How does a binder grip a surface where greasy side chains sit right beside charged ones? It has to cover the hydrocarbon without leaving a charge stranded away from water. Our target, a phosphopantetheine-binding protein from Actinomycetes, poses this problem, with Phe52, Ile79 and Leu82 lying among residues such as Asp53 and Lys83. The structures here are computed, and each outcome is inferred from a model's assessment of the interface, with nothing measured.

The target: MDESKKVQTMESSPRSHSADLDFSGSADVLELVRSVWRDVLDFEPDDDIGFFDSGGDSHLLFVLVDRLSKASGQKLKTIEVLKADTVSGQADLLIRLRQAQPENSTDDS

The starting nanobody, numbered sequentially along its chain: QVQLVESGGGLVQPGGRLRLSCAASGFTSSIKIMQWYRQSPGTERELVAAIFFRPGITDYGDSVKGRFTISRDNAKTTVYLEMNSLKPEDTATYYCSAFIGNRDYWGRGTQVTVSS

We begin with the binder's Asp59 to Gly and Phe99 to Leu. Asp59, in CDR2, grazes target Thr78, while Phe99, in CDR3, rests against target Lys83. Is binding preserved, improved, or reduced?

Prediction: Reduced. The model cannot place this mutant reliably, so its contacts offer no explanation.

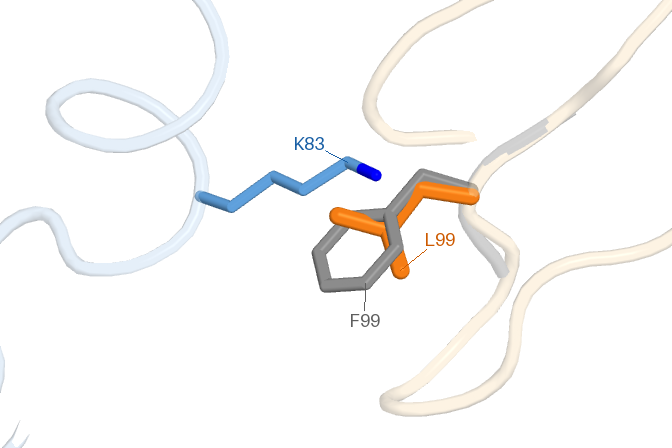
Phe99 to Leu, overlaid on the earlier pose near target Lys83, with the old side chain gray, the new one orange and the target blue. In every panel, a dashed line is a polar contact in that particular model; the description keeps to bonds found in a majority of the models.

Return to the start and try Ser30 to Leu with Pro55 to Arg. Ser30, in CDR1, has no lasting contact; Pro55, in CDR2, lies against target Phe52. Does this leave affinity intact?

Prediction: Affinity actually increases, making this the best design so far. Leu30 stays unengaged, Arg55 still meets target Phe52, and binder Gln35 trades contact with target Ile79 for a hydrogen bond to Lys83. Removing proline may let the loop settle differently.

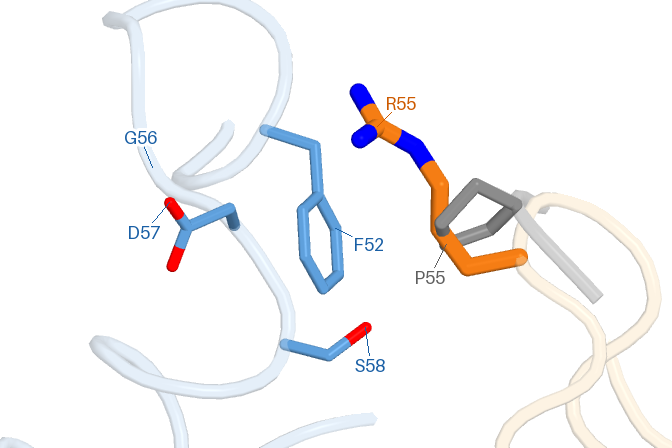
Pro55 to Arg beside target Phe52, Asp57 and Ser58.

Next come Ile33 to Tyr and Asp59 to Trp. Ile33, in CDR1, nestles against target Ile79, Leu82 and Lys83; Asp59 brushes Thr78 and Ile79. Would the binder bind better or worse?

Prediction: Worse, apparently. Trp59 reaches target Ile79, but Tyr33 keeps only Lys83, which binder Phe99 loses. The large rings probably disturb a close fit.

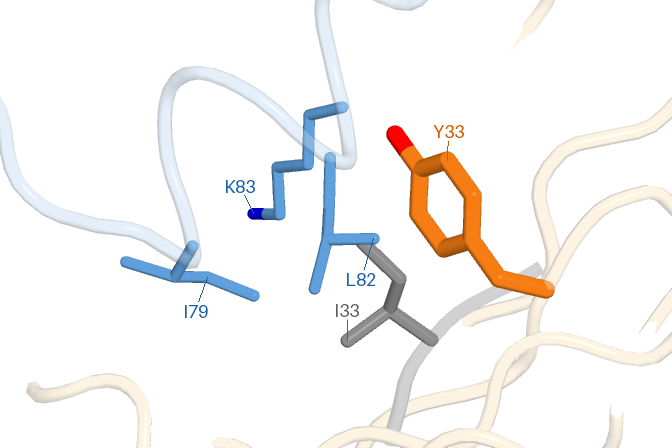
Ile33 to Tyr with target Ile79, Leu82 and Lys83.

Consider binder Phe52 to Glu, in CDR2, and Arg55 to Lys. Both old residues touch the target's own Phe52, and the first also touches Leu82. Is this mutant stronger or weaker than the best design so far?

Prediction: Stronger, so both changes stay. Glu52 retains target Leu82 and Lys55 retains target Phe52. Binder Arg54 now meets target Phe52, binder Ile57 meets Phe62, and binder Tyr60 makes a backbone hydrogen bond with Lys77. Perhaps losing the ring lets CDR2 sit closer.

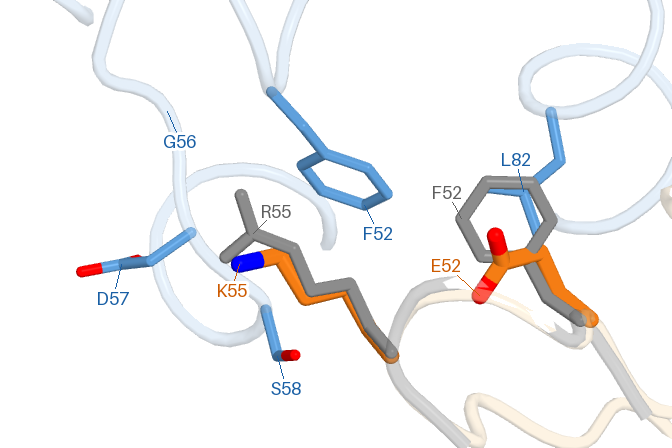
Phe52 to Glu and Arg55 to Lys near target Phe52, Ser58 and Leu82.

Now take Ala50 to His, Glu52 to Tyr and Lys55 to Ile, residues that touch target Ile79, Leu82 and Phe52 respectively. Can you tell me whether this makes a weaker binder?

Prediction: Yes, much weaker. Those contacts persist and Tyr52 adds target Phe52, but binder Ile57 loses Leu82 and binder Asp59 loses Thr78. Extra bulk may prop the loop away.

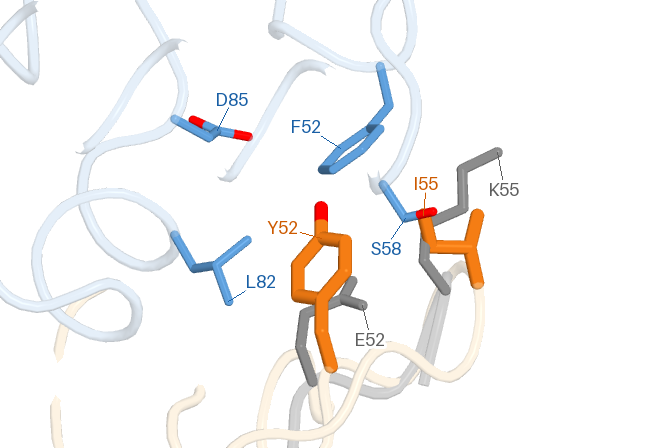
Glu52 to Tyr and Lys55 to Ile near target Phe52, Ser58 and Leu82.

Arg54 leans on target Phe52 and forms a salt bridge with Asp53, while Phe99 covers Lys83. How would binding shift with Arg54 to Lys and Phe99 to Tyr?

Prediction: It would likely weaken. Tyr99 adds a hydrogen bond to the backbone of target Lys83, but Lys54 holds neither of arginine's partners. Positive charge alone seems insufficient there.

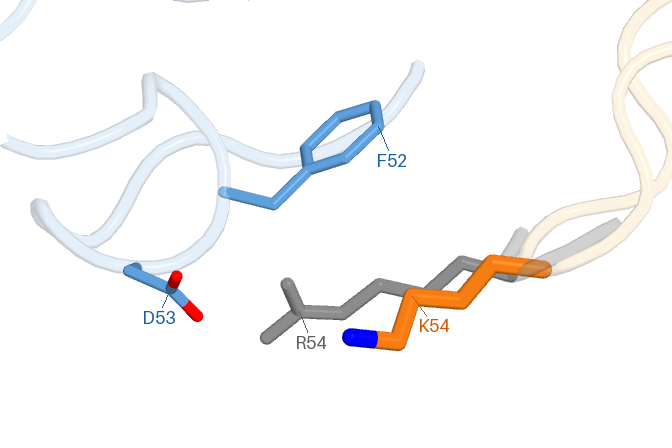
Arg54 to Lys beside target Phe52 and Asp53.

Lys55 touches target Phe52, and Ile100, in CDR3, has no regular partner. Is binding preserved, improved, or reduced following Lys55 to Arg and Ile100 to Met?

Prediction: Preserved, and we keep the best design so far. Arg55 takes over lysine's contact and Met100 remains free. Binder Ile33 and Arg54 shed some contacts while Asp59 gains target Lys77, with little net effect.

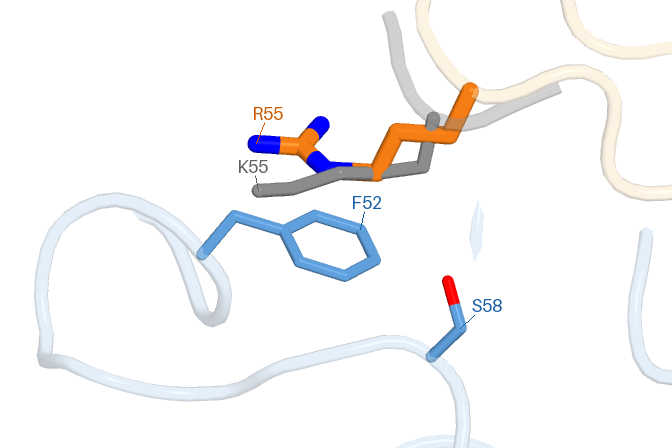
Lys55 to Arg near target Phe52 and Ser58.

Pair Lys55 to Arg, again at target Phe52, with Arg103 to Glu, at another unengaged CDR3 position. Is affinity left intact?

Prediction: Yes, about intact, and neither change is kept. Arg55 meets target Phe52 and Glu103 finds no partner. Binder Arg54 loses its salt bridge to target Asp53, which suggests that the bridge is dispensable.

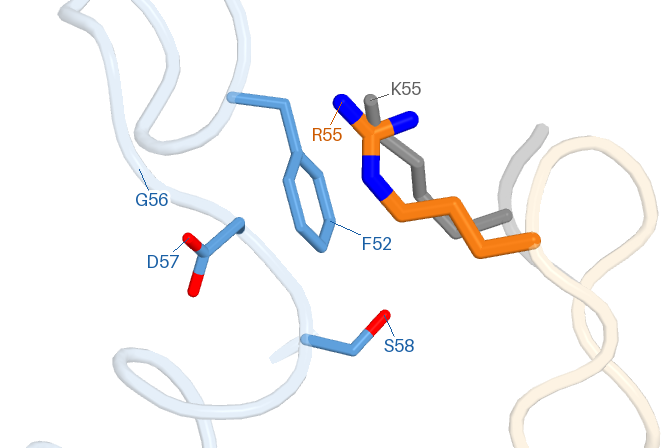
Lys55 to Arg with target Phe52, Asp57 and Ser58.

Glu52 touches target Leu82, and Asp59 now lies against Thr78 and Ile79, hydrogen bonding to their backbone. Would the binder do better or worse after Glu52 to Asp and Asp59 to Ser?

Prediction: Worse. Asp52 keeps target Leu82, but Ser59 only skims Ile79, and binder Tyr60 and Asp62 let go of Lys77. Serine may be too small to support this edge.

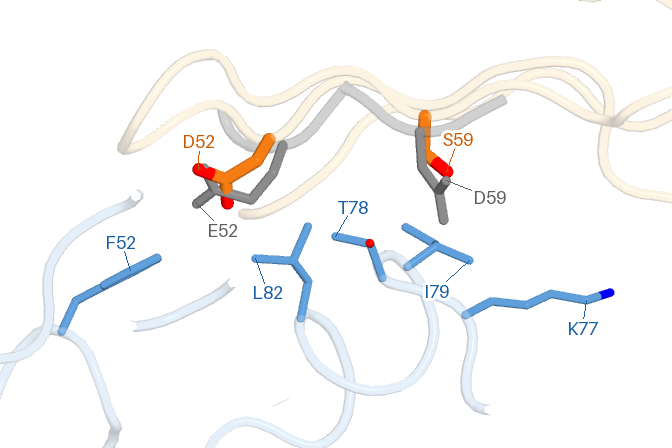
Glu52 to Asp and Asp59 to Ser near target Thr78, Ile79 and Leu82.

Ile33 spans target Ile79, Leu82 and Lys83, the last shared with Phe99. Is the mutant with Ile33 to Leu and Phe99 to Gly stronger or weaker than the best design so far?

Prediction: Far weaker. No dependable bound arrangement emerges. Stripping the ring from target Lys83 is a plausible cause, though leucine's different branching could contribute.

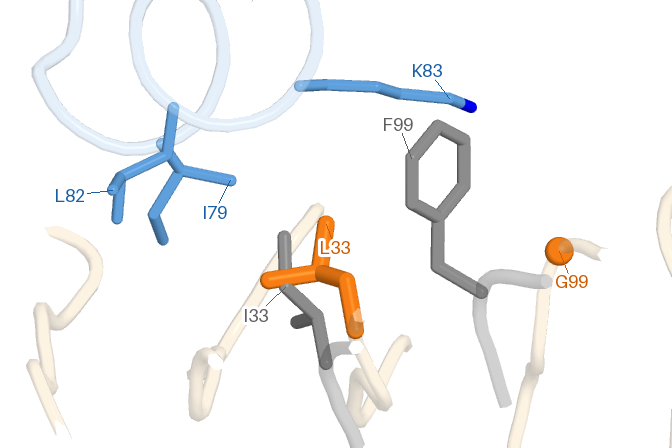
Ile33 to Leu and Phe99 to Gly with target Ile79, Leu82 and Lys83.

Combine Arg54 to Lys, at target Phe52 and Asp53, with Phe99 to Trp, at target Lys83. Would you say this weakens the binder?

Prediction: Yes, greatly. Lys54 again disengages, and although Trp99 touches target Lys83, binder Ile57 loses Phe62. Only position 99 differs from the earlier Lys54 mutant, so tryptophan seems to fit less well than tyrosine.

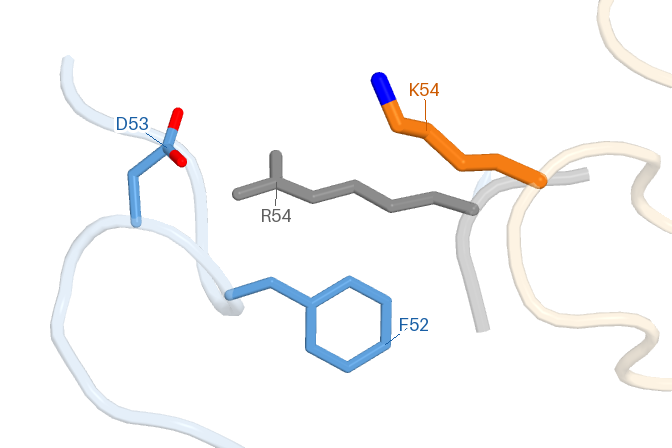
Arg54 to Lys shown with target Phe52 and Asp53.

How would binding shift with Glu52 to Asp and Phe99 to Thr, where the old residues meet target Leu82 and Lys83 respectively?

Prediction: It would probably weaken sharply. Asp52 holds its contact, but Thr99 scarcely reaches the lysine. A small polar group presumably cannot cover lysine's hydrocarbon stem as a ring does.

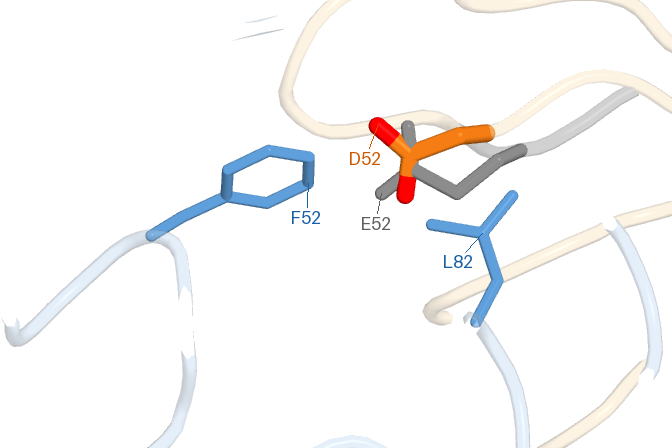
Glu52 to Asp near target Phe52 and Leu82.

Phe99 and Asp104 both engage target Lys83, the latter through a salt bridge. Is binding preserved, improved, or reduced after Phe99 to Leu and Asp104 to Glu?

Prediction: Reduced. Both interactions survive, so the contacts do not explain the loss.

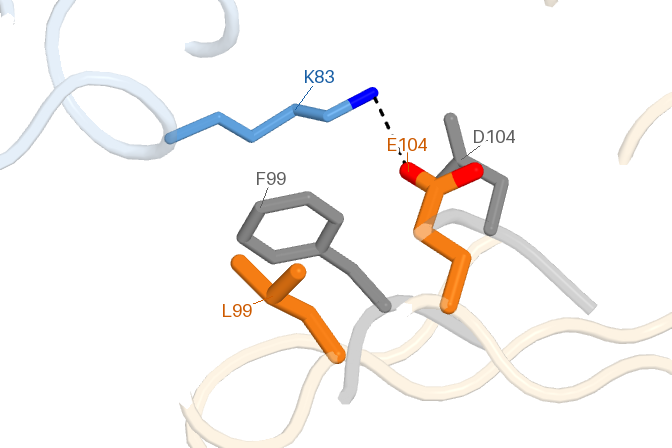
Phe99 to Leu and Asp104 to Glu around target Lys83.

Take Ile33 to Met, Arg54 to Thr and Asp59 to Ala. Ile33 covers target Ile79, Leu82 and Lys83; Arg54 holds Phe52 and Asp53; Asp59 holds Thr78 and Ile79. Does affinity stay intact?

Prediction: No, it drops steeply. Met33 keeps its partners, but Thr54 disengages, Ala59 only brushes target Thr78, and binder Ile57 loses Phe62. CDR2 appears to loosen at both ends.

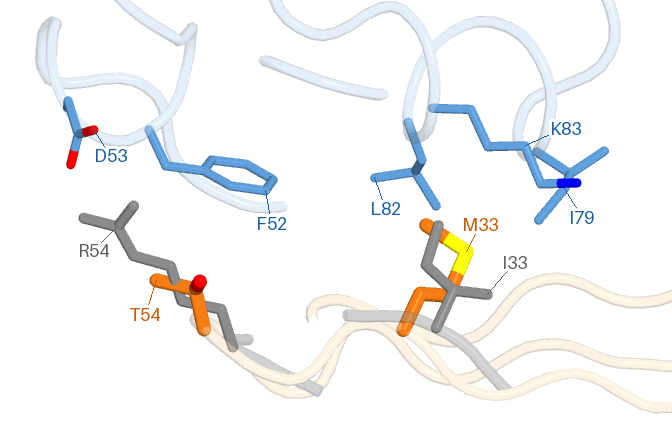
Ile33 to Met and Arg54 to Thr near target Phe52, Asp53, Ile79, Leu82 and Lys83.

Would the binder bind better or worse with Glu52 to Arg, beside target Leu82, and Phe99 to Leu, beside target Lys83?

Prediction: Much worse. The model finds no convincing placement. A long positive side chain might sit badly near the target's lysine, but Leu99 has also appeared in other weaker mutants.

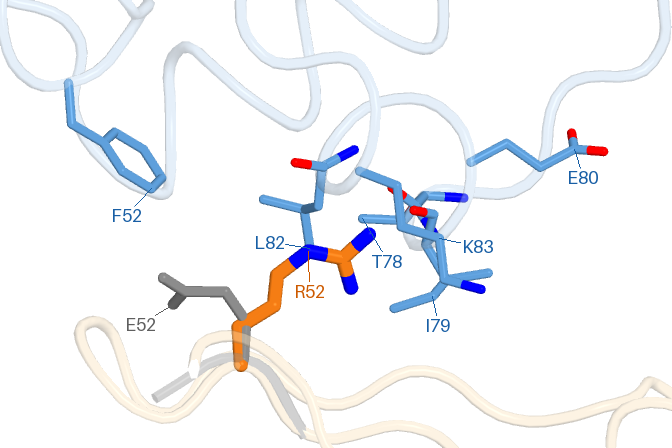
Glu52 to Arg, overlaid on the earlier pose near target Phe52, Leu82 and Lys83.

Consider Arg54 to Asn, Lys55 to Glu and Asp59 to Pro. Arg54 and Lys55 touch target Phe52, Arg54 also pairs with Asp53, and Asp59 bonds to the backbone of Thr78 and Ile79. Is this mutant stronger or weaker than the best design so far?

Prediction: Stronger, and all three changes stay. Asn54 keeps target Phe52 without the salt bridge. Glu55 touches Phe52, Asp57 and Ser58, hydrogen bonding to the Ser58 backbone, while Pro59 rests on Thr78 and Leu82. These gains seem to outweigh the lost polar links, including those to target Lys77, though no single change can be credited.

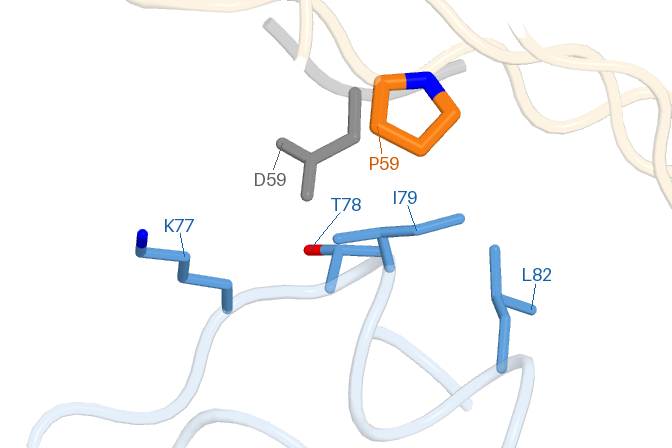
Asp59 to Pro among target Lys77, Thr78, Ile79 and Leu82.

This mutant is the best overall, predicted to bind far better than the start. It carries Leu30, Glu52, Asn54, Glu55 and Pro59: QVQLVESGGGLVQPGGRLRLSCAASGFTSLIKIMQWYRQSPGTERELVAAIEFNEGITPYGDSVKGRFTISRDNAKTTVYLEMNSLKPEDTATYYCSAFIGNRDYWGRGTQVTVSS

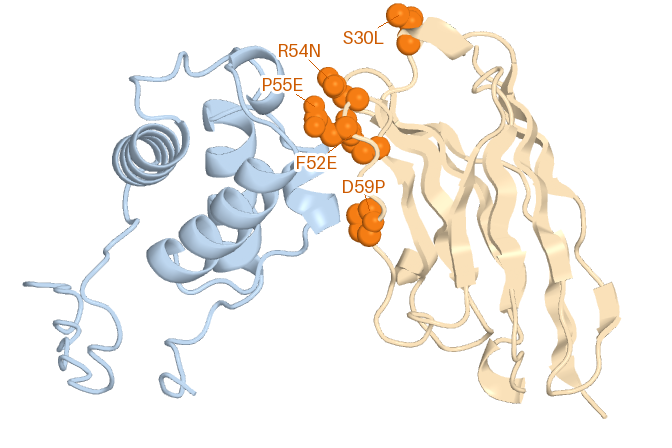
The final complex, target pale blue and binder pale orange, with side chains that differ from the start as orange spheres.

So what does this target want? The predictions favor aliphatic side chains on its greasy patch: binder Ile57 across target Phe52, Leu61, Phe62 and Leu82, with binder Ile33 and Leu47 on Ile79. They favor surrounding target Lys83 with the Phe99 ring, hydrogen bonds from Gln35 and Tyr37, and the charge of Asp104. In CDR2 they favor Glu52 against target Leu82, a residue at 54 that stays on target Phe52, Glu55 at the Ser58 backbone, and Pro59 against Thr78 and Leu82.

The changes always came in groups, so the warnings are tentative. The predictions disfavor added bulk at binder positions 33 and 50, shortening or reversing the charge of Glu52, lysine or threonine at 54, glycine, alanine, serine or tryptophan at 59, and every replacement tried for Phe99.